The target was a toxin from Oricola sp.

Target sequence: MAKYQFSKLAERDLEDIADYTVMNFGVFKTREYKALLIQSAKTAANFPSIGRPYTTEHGRIFQRFNVGRHVLFYQPTEQGIFIVRVLHLMMDFDQYLD

Starting antibody Fv, with each chain numbered sequentially: VH: QVQLQESGPGLVAPSQSLSITCTVSGFSLTAYWLNWVRQPPGKGLEWLGMIVGDDLTFYNSALKSRLSISKDNSKSQVFLKMNSLHTDDTARYYCARQYDNRLDYWGQGTTLTVSS VL: DIVLTQSPASLSASVGETVTITCRASGNVYGVLAWYQQKQGKSPQLLVYYADNLADGVPSRFSGSGSGTQYSLKINSLQPDDFGSYYCQHSDIFTTTFGGGTKLEIK

Co-folded model of the target and the binder:
């Protein structure tokens, strides 16, 4: 039974993404993109090998899974995954993961 | 091994509907996005649409009123339906797997001819 | 919607030459740009993703570059097997688009 949970920071990341997307693409497209991100979280929870390892400069280890213009960064748990951040592809990831 | 195979009717009359099937193996349809792309004879590639997860679909805006993409996970199949065919819809139709913003595996394609 | 414009539409070159194909986007694509090779009668094959990453098994004489709205595919020391058509591709949030293609003919 695979579960996924977003951190408080990841939830804020999703809110920021929603605000940007509504402003630039409208409400309907925002709902579709959130659905895409949530579906991708479910996929990563059920198929852990879909992501790739990512190690920060300070040695912290995550799995990463790219979705649209964003990356889900997560860690395995006993029952699934814990999503630490949802970051835009062009961000300096280590700044937000360390 | 990842494989995708398209199958379709080959020849269809104008104004009728098309149904093409993509049968996949070596990966889960719930884990990867599946795209449809067509190529008219002697012309470039045109994206038609994709299906993500269970039933989240996206379409080429110029064609969306005529397109429907669906899947059957238990059969490892994805379906493309297109209504109101024109002779301009004559093309080779491909399915392709999307991973990480790229189309990493393609089927060999199936040719559709729309003619009286 | 993003429009990708490739140039040139066709070109001829000799074995051993270096060629460059360009892809211009109508708006910023954030480096999310792939290149495909299609040989006559065959399916497209991925060459480059995220502008400059070679797909597995692609010879190192292929390279991609670019950022923002301007992208290029470079083929060094052209081989006979390299002839065919080349397409750039961008995946946006909800759509995918292809460039018009570049036909590469070997003299």
């Amino acid at each position: 039974m695979a579960k996924y949970q977003f951190s408080k920071l990841a939830e804020r990341d999703l809110e920021d993404i929603a605000d940007y997307t509504v402003m630039n693409f409208g409400v309907f497209k925002t709902r579709e993109y959130k659905a895409l991100l949530i579906q991708s979280a479910k996929t990563a929870a059920n198929f852990p090998s879909i992501g790739r390892p990512y190690t920060t400069e300070h040695g912290r280890i995550f799995q990463r899974f790219n979705v649209g213009r964003h990356v889900l960064f997560y860690q395995p748990t006993e029952q699934g995954i814990f999503i630490v951040r949802v970051l835009h592809l062009m961000m300096d990831f280590d700044q937000y993961l360390d | 091994q990842v494989q995708l195979q398209e199958s379709g009717p080959g020849l269809v009359a104008p104004s009728q509907s098309l149904s093409i099937t993509c049968t996949v193996s070596g990966f889960s349809l719930t884990a990867y996005w599946l795209n449809w792309v067509r190529q008219p004879p002697g012309k470039g590639l045109e994206w038609l649409g994709m299906i993500v997860g269970d039933d989240l679909t996206f379409y080429n805006s110029a064609l969306k009123s005529r397109l429907s993409i669906s899947k059957d996970n238990s059969k490892s199949q994805v379906f493309l339906k297109m209504n109101s065919l024109h002779t301009d819809d004559t093309a080779r139709y491909y399915c392709a797997r999307q991973y990480d913003n790229r189309l990493d595996y393609w089927g060999q394609g199936t040719t559709l001819t729309v003619s009286s | 919607d993003i429009v990708l414009t490739q140039s040139p539409a066709s070109l001829s070159a000799s074995v051993g030459e270096t060629v460059t194909i360009t892809c211009r986007a109508s708006g910023n694509v954030y480096g999310v740009l792939a290149w495909y090779q299609q040989k006559q009668g065959k399916s497209p094959q991925l060459l480059v993703y995220y502008a400059d990453n070679l797909a597995d098994g692609v010879p190192s004489r292929f390279s991609g570059s670019g950022s923002g709205t301007q992208y290029s595919l470079k083929i060094n020391s052209l081989q006979p097997d390299d002839f065919g058509s080349y397409y750039c591709q961008h995946s946006d949030i909800f759509t995918t688009t292809f460039g018009g293609g570049t036909k590469l003919e070997i003299k």

All structures and outcomes here came from computed predictions, not from measurements.

The first design combined VH Y99F with VL V32Y, and predicted binding was greatly reduced. VH Tyr99 had rested against target Ile50 and hydrogen-bonded to its backbone, while VL Val32 only grazed target Leu89. Losing the hydroxyl or adding bulk at VL 32 could have been responsible, but the model could not place this design reliably. The starting Fv remained the baseline.

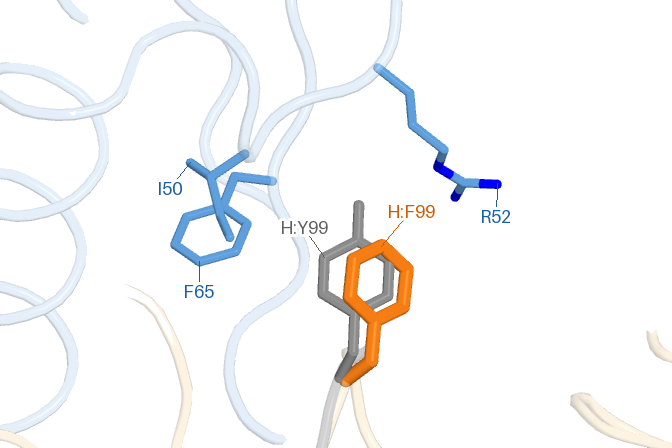
VH Y99F overlaid on the earlier pose near target Ile50, Arg52 and Phe65, with the old side chain gray, the new one orange and target residues blue. The close-ups each come from a single predicted structure, whose polar contacts are dashed; only those that persist from model to model count as bonds in the text.

VH T30E, VH F58L and VL I93E together ranked higher and became the baseline. VH Glu30 stayed peripheral, and VH Leu58 kept the contact with target Glu32. VL 93 exchanged target Phe25 for Gly68 while retaining Tyr33 and Arg69, whose positive charge may have suited glutamate. Elsewhere, VH Lys64 gained a salt bridge to target Glu32. No single mutation could be credited.

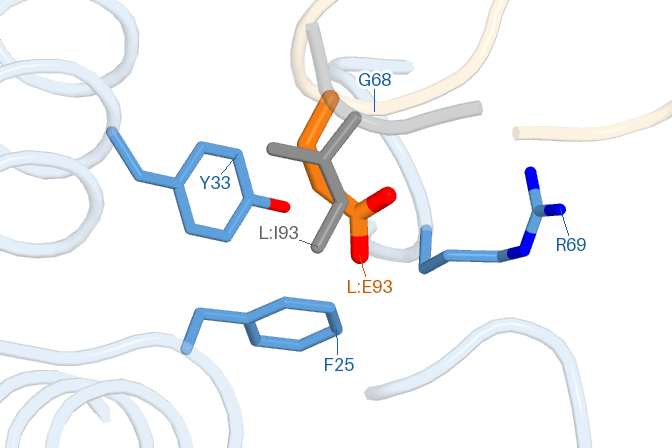
VL I93E with target Phe25, Tyr33, Gly68 and Arg69.

VL E93Y alone improved predicted binding and was carried forward. Glutamate had lain against target Tyr33, Gly68 and Arg69; tyrosine met Tyr33 and Leu36 and hydrogen-bonded to Glu32. Its ring probably suited the nonpolar face of this target helix, with the hydroxyl serving the acidic edge.

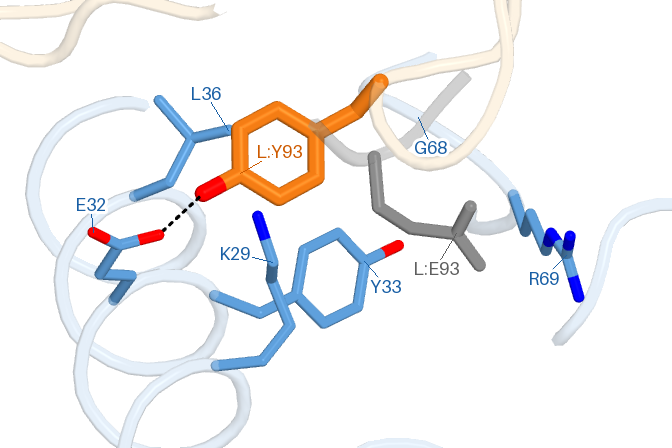
VL E93Y with target Glu32, Tyr33, Leu36 and Arg69.

With VH E30M, VL V32L and VL Y93R, the design was far less likely to bind, by the model, and was dropped. The pose shifted, and VL Arg93 left the helix for target Phe65 and the Asn66 backbone. VH 30 lost its packing against target Phe47, while VL Leu32 made only glancing contacts. Removing the ring from the helix was a plausible, but not isolated, cause.

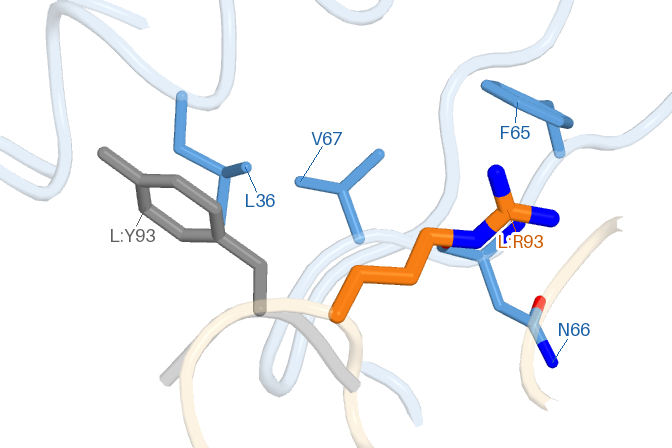
VL Y93R near target Leu36, Phe65 and Asn66, with the old binder overlaid on the new pose.

Pairing VH E30K with VL Y30L was predicted to be very damaging, so the baseline stood. VH Lys30 still touched target Phe47. VL Leu30 lacked the tyrosine's hydrogen bond to target Arg69 and its contact with His88, and VL Asp92 lost its salt bridge to that arginine. VH Arg102 also came near target Arg52, so poorer charge pairing may have contributed.

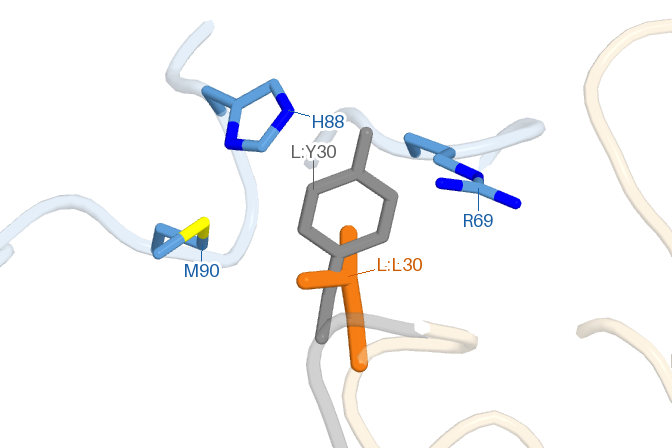
VL Y30L with target Arg69, His88 and Met90.

Next came VH D100E with VL Y30N, which improved predicted binding and gave a new baseline. In the preceding baseline, VH Asp100 had engaged only target Asn66. Glutamate, one methylene longer, formed a salt bridge with target Arg52, lay against Phe65 and Asn66, and hydrogen-bonded to the Asn66 backbone. The smaller VL Asn30 gave up target Arg69 and His88, keeping only Met90.

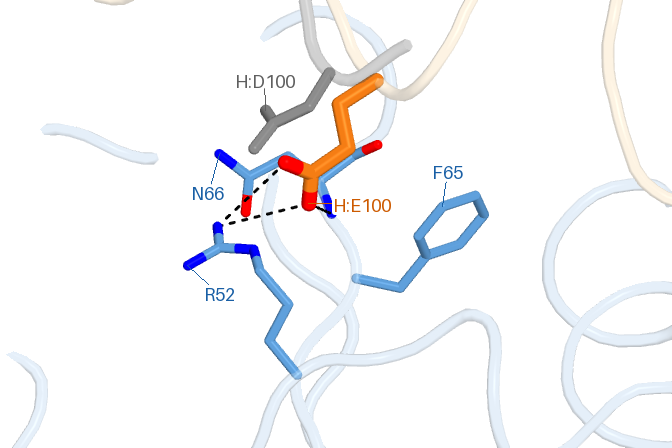
VH D100E with target Arg52, Phe65 and Asn66.

The reversion VL N30Y left predicted binding essentially unchanged and was not kept. Tyrosine regained target His88 alongside Met90, without evident benefit. Because either residue served at VL 30, the preceding gain most likely came from the longer reach of VH Glu100.

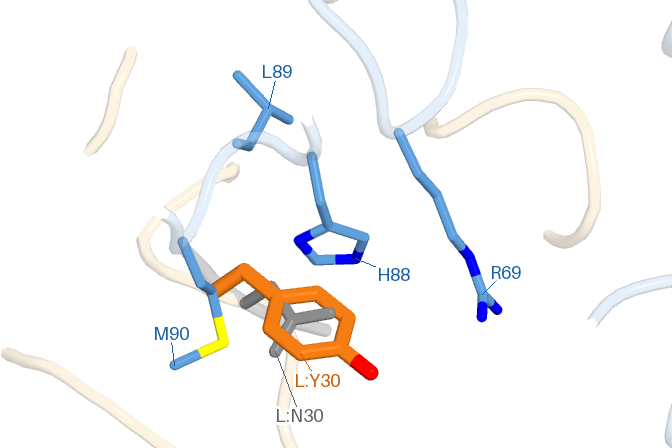
VL N30Y with target Arg69, His88, Leu89 and Met90.

A design carrying VH W33A, VH E100Q and VL Y93G ranked far lower and was discarded. It had no reliable pose, so only the old contacts offered clues. The mutations removed the VH Trp33 ring from target Leu36 and Val67, the charge that paired with target Arg52, and the VL Tyr93 ring from the helix. Any of these losses could have mattered.

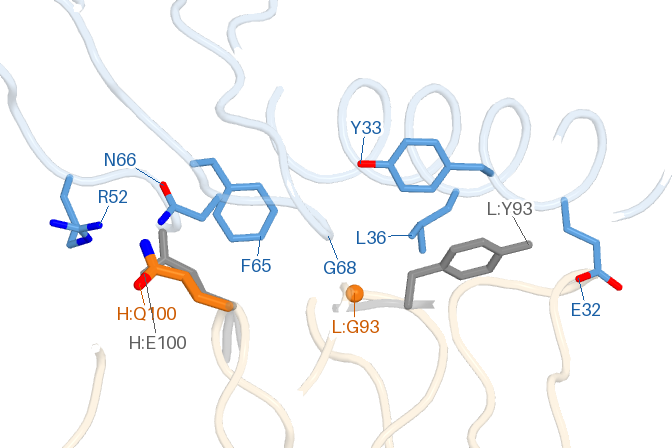
VH E100Q and VL Y93G overlaid on the earlier pose near target Glu32, Tyr33, Leu36, Arg52 and Asn66.

VH W33F with VL N30Y was predicted to be tolerated, leaving the baseline in place. VH Phe33 held target Leu36 but no longer reached Val67, while VL Tyr30 added target Arg69 and His88 to Met90. Broader contact at VL 30 again brought no clear advantage.

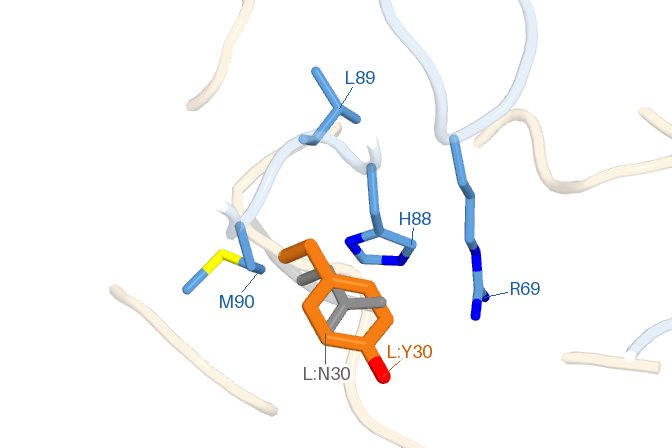
VL N30Y beside target Arg69, His88, Leu89 and Met90.

After VH V52Q and VL Y50L, predicted binding was reduced, and neither was retained. VH Val52 had fitted against target Leu36 and Gln39, whereas the longer, polar glutamine only brushed Gln39, Ser40 and Thr43. VL Leu50 lost the tyrosine's hydrogen bond to target Asn66 and most of its packing. Either site could have accounted for the decline.

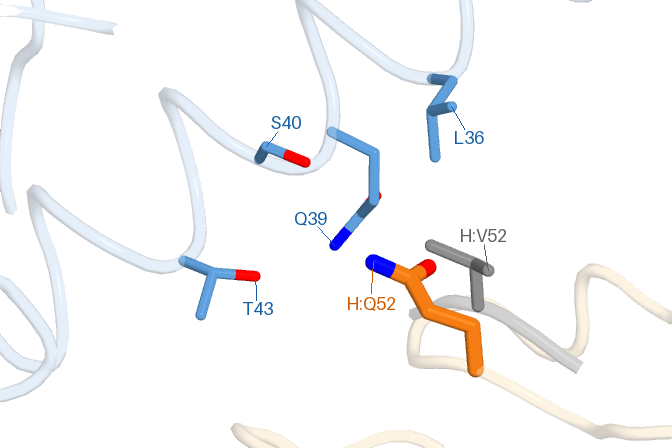
VH V52Q with target Leu36, Gln39, Ser40 and Thr43.

The combination of VH G53A, VH E100Y and VL D92S was predicted to be severely damaging and was set aside. No dependable pose emerged. The acids that had paired with target Arg52 and Arg69 were both gone, a likely cost, although a methyl group at VH 53, near target Gln39, might also have interfered.

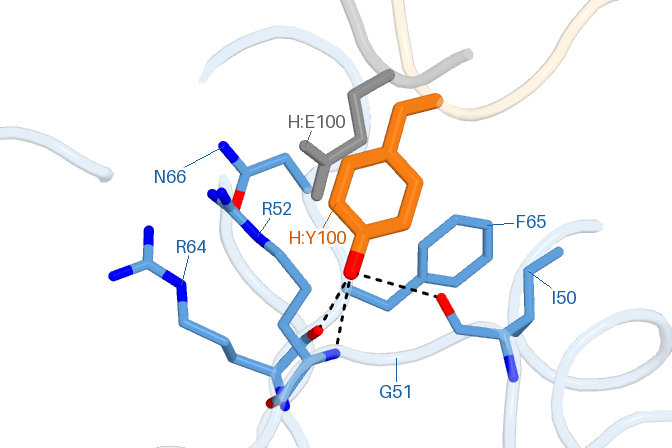
VH E100Y with target Ile50, Arg52, Phe65 and Asn66.

VL N30L with VL Y50V ranked lower, so the baseline held. VL Leu30 touched target Leu89 as well as Met90, but VL Val50 had no stable contact where tyrosine had engaged target Asn66. Both designs with an aliphatic VL 50 had thus declined, suggesting a need for a larger ring, though neither changed that position alone.

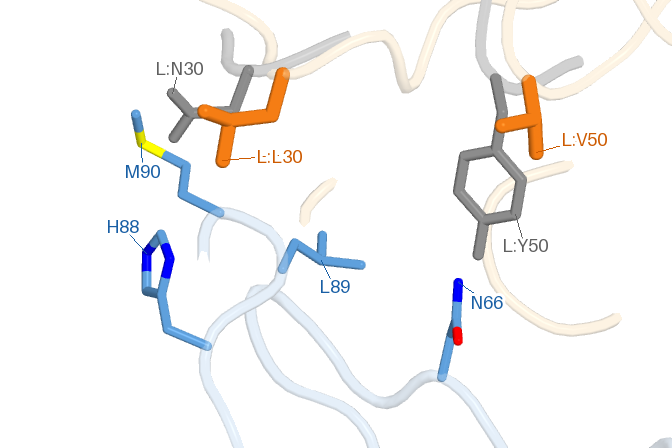
VL N30L and VL Y50V with target Asn66, His88, Leu89 and Met90.

Introducing VH Y99R, VL D92Y and VL Y93W sharply reduced predicted binding, and none was kept. VH Arg99 lost the hydrogen bond to the target Ile50 backbone and the Phe65 contact. VL Tyr92 still touched target Arg69 but could not form a salt bridge. VL Trp93 spread toward target Tyr20, Thr21, Phe25, Arg69 and His70, leaving Lys29, Glu32 and Leu36. Its wider footprint apparently did not offset the lost interactions.

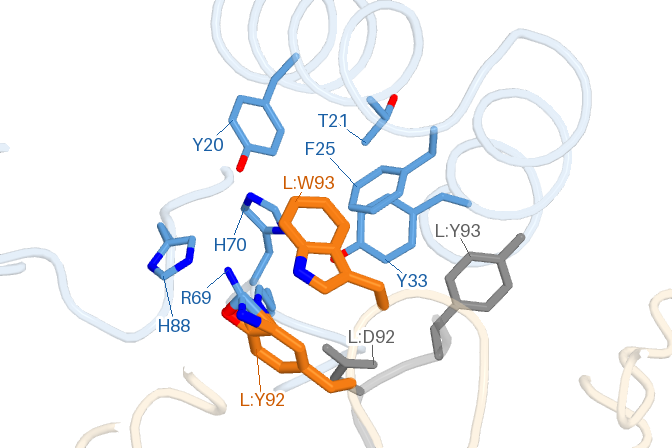
VL Y93W and VL D92Y with target Tyr20, Phe25, Tyr33, Arg69 and His70.

On its own, VH W33F ranked about level with the baseline and was not adopted. Phenylalanine again kept target Leu36 and lost Val67, suggesting that a smaller ring sufficed and that the Val67 contact was dispensable.

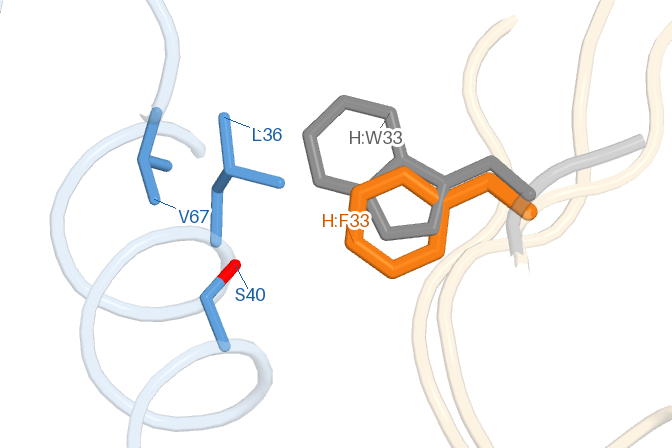
VH W33F with target Leu36, Ser40 and Val67.

VL Y50W with VL Y93F was predicted to be tolerated, and the baseline stayed. VL Trp50 lay against target Arg52 and Asn66, while VL Phe93 covered target Lys29, Glu32, Tyr33 and Leu36. Both tyrosine hydrogen bonds disappeared, so aromatic packing probably mattered more than the hydroxyls, unless one mutation compensated for the other.

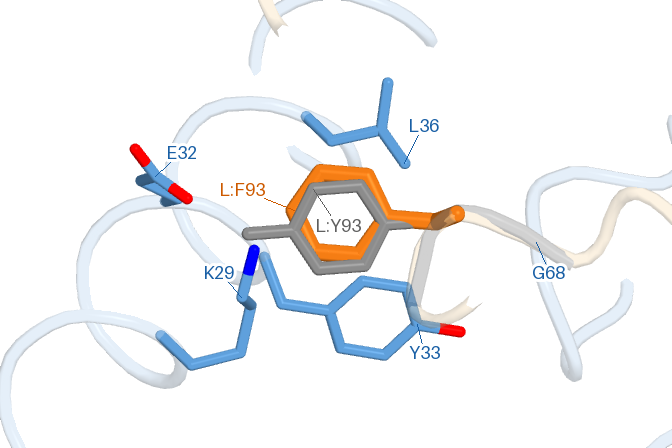
VL Y93F with target Lys29, Glu32, Tyr33 and Leu36.

The best design overall was the baseline established by VH D100E and VL Y30N, which also carried VH T30E, VH F58L and VL I93Y relative to the start. It ranked far higher than the starting Fv, and its interface was predicted with confidence.

Final sequence: VH: QVQLQESGPGLVAPSQSLSITCTVSGFSLEAYWLNWVRQPPGKGLEWLGMIVGDDLTLYNSALKSRLSISKDNSKSQVFLKMNSLHTDDTARYYCARQYENRLDYWGQGTTLTVSS VL: DIVLTQSPASLSASVGETVTITCRASGNVNGVLAWYQQKQGKSPQLLVYYADNLADGVPSRFSGSGSGTQYSLKINSLQPDDFGSYYCQHSDYFTTTFGGGTKLEIK

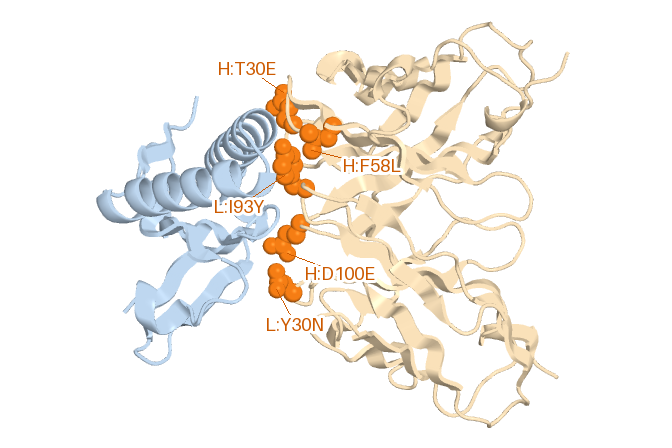
The final complex, with the target pale blue, the binder pale orange and side chains that differ from the start as orange spheres.

For this target, the predictions most clearly favored glutamate at VH 100, reaching target Arg52 and the Asn66 backbone, and tyrosine or phenylalanine at VL 93, covering target Tyr33 and Leu36. Evidence from combined mutations also supported tyrosine at VH 99 against target Ile50, an acid at VL 92 beside target Arg69, an aromatic ring at VL 50 against target Asn66, and a compact nonpolar residue at VH 52 near target Leu36. VH 33 accepted tryptophan or phenylalanine, and VL 30 accepted asparagine or tyrosine. The predictions disfavored designs that removed the acids at VH 100 or VL 92, put arginine at VH 99 or VL 93, or traded the rings at VH 33, VL 50 or VL 93 for small or aliphatic residues.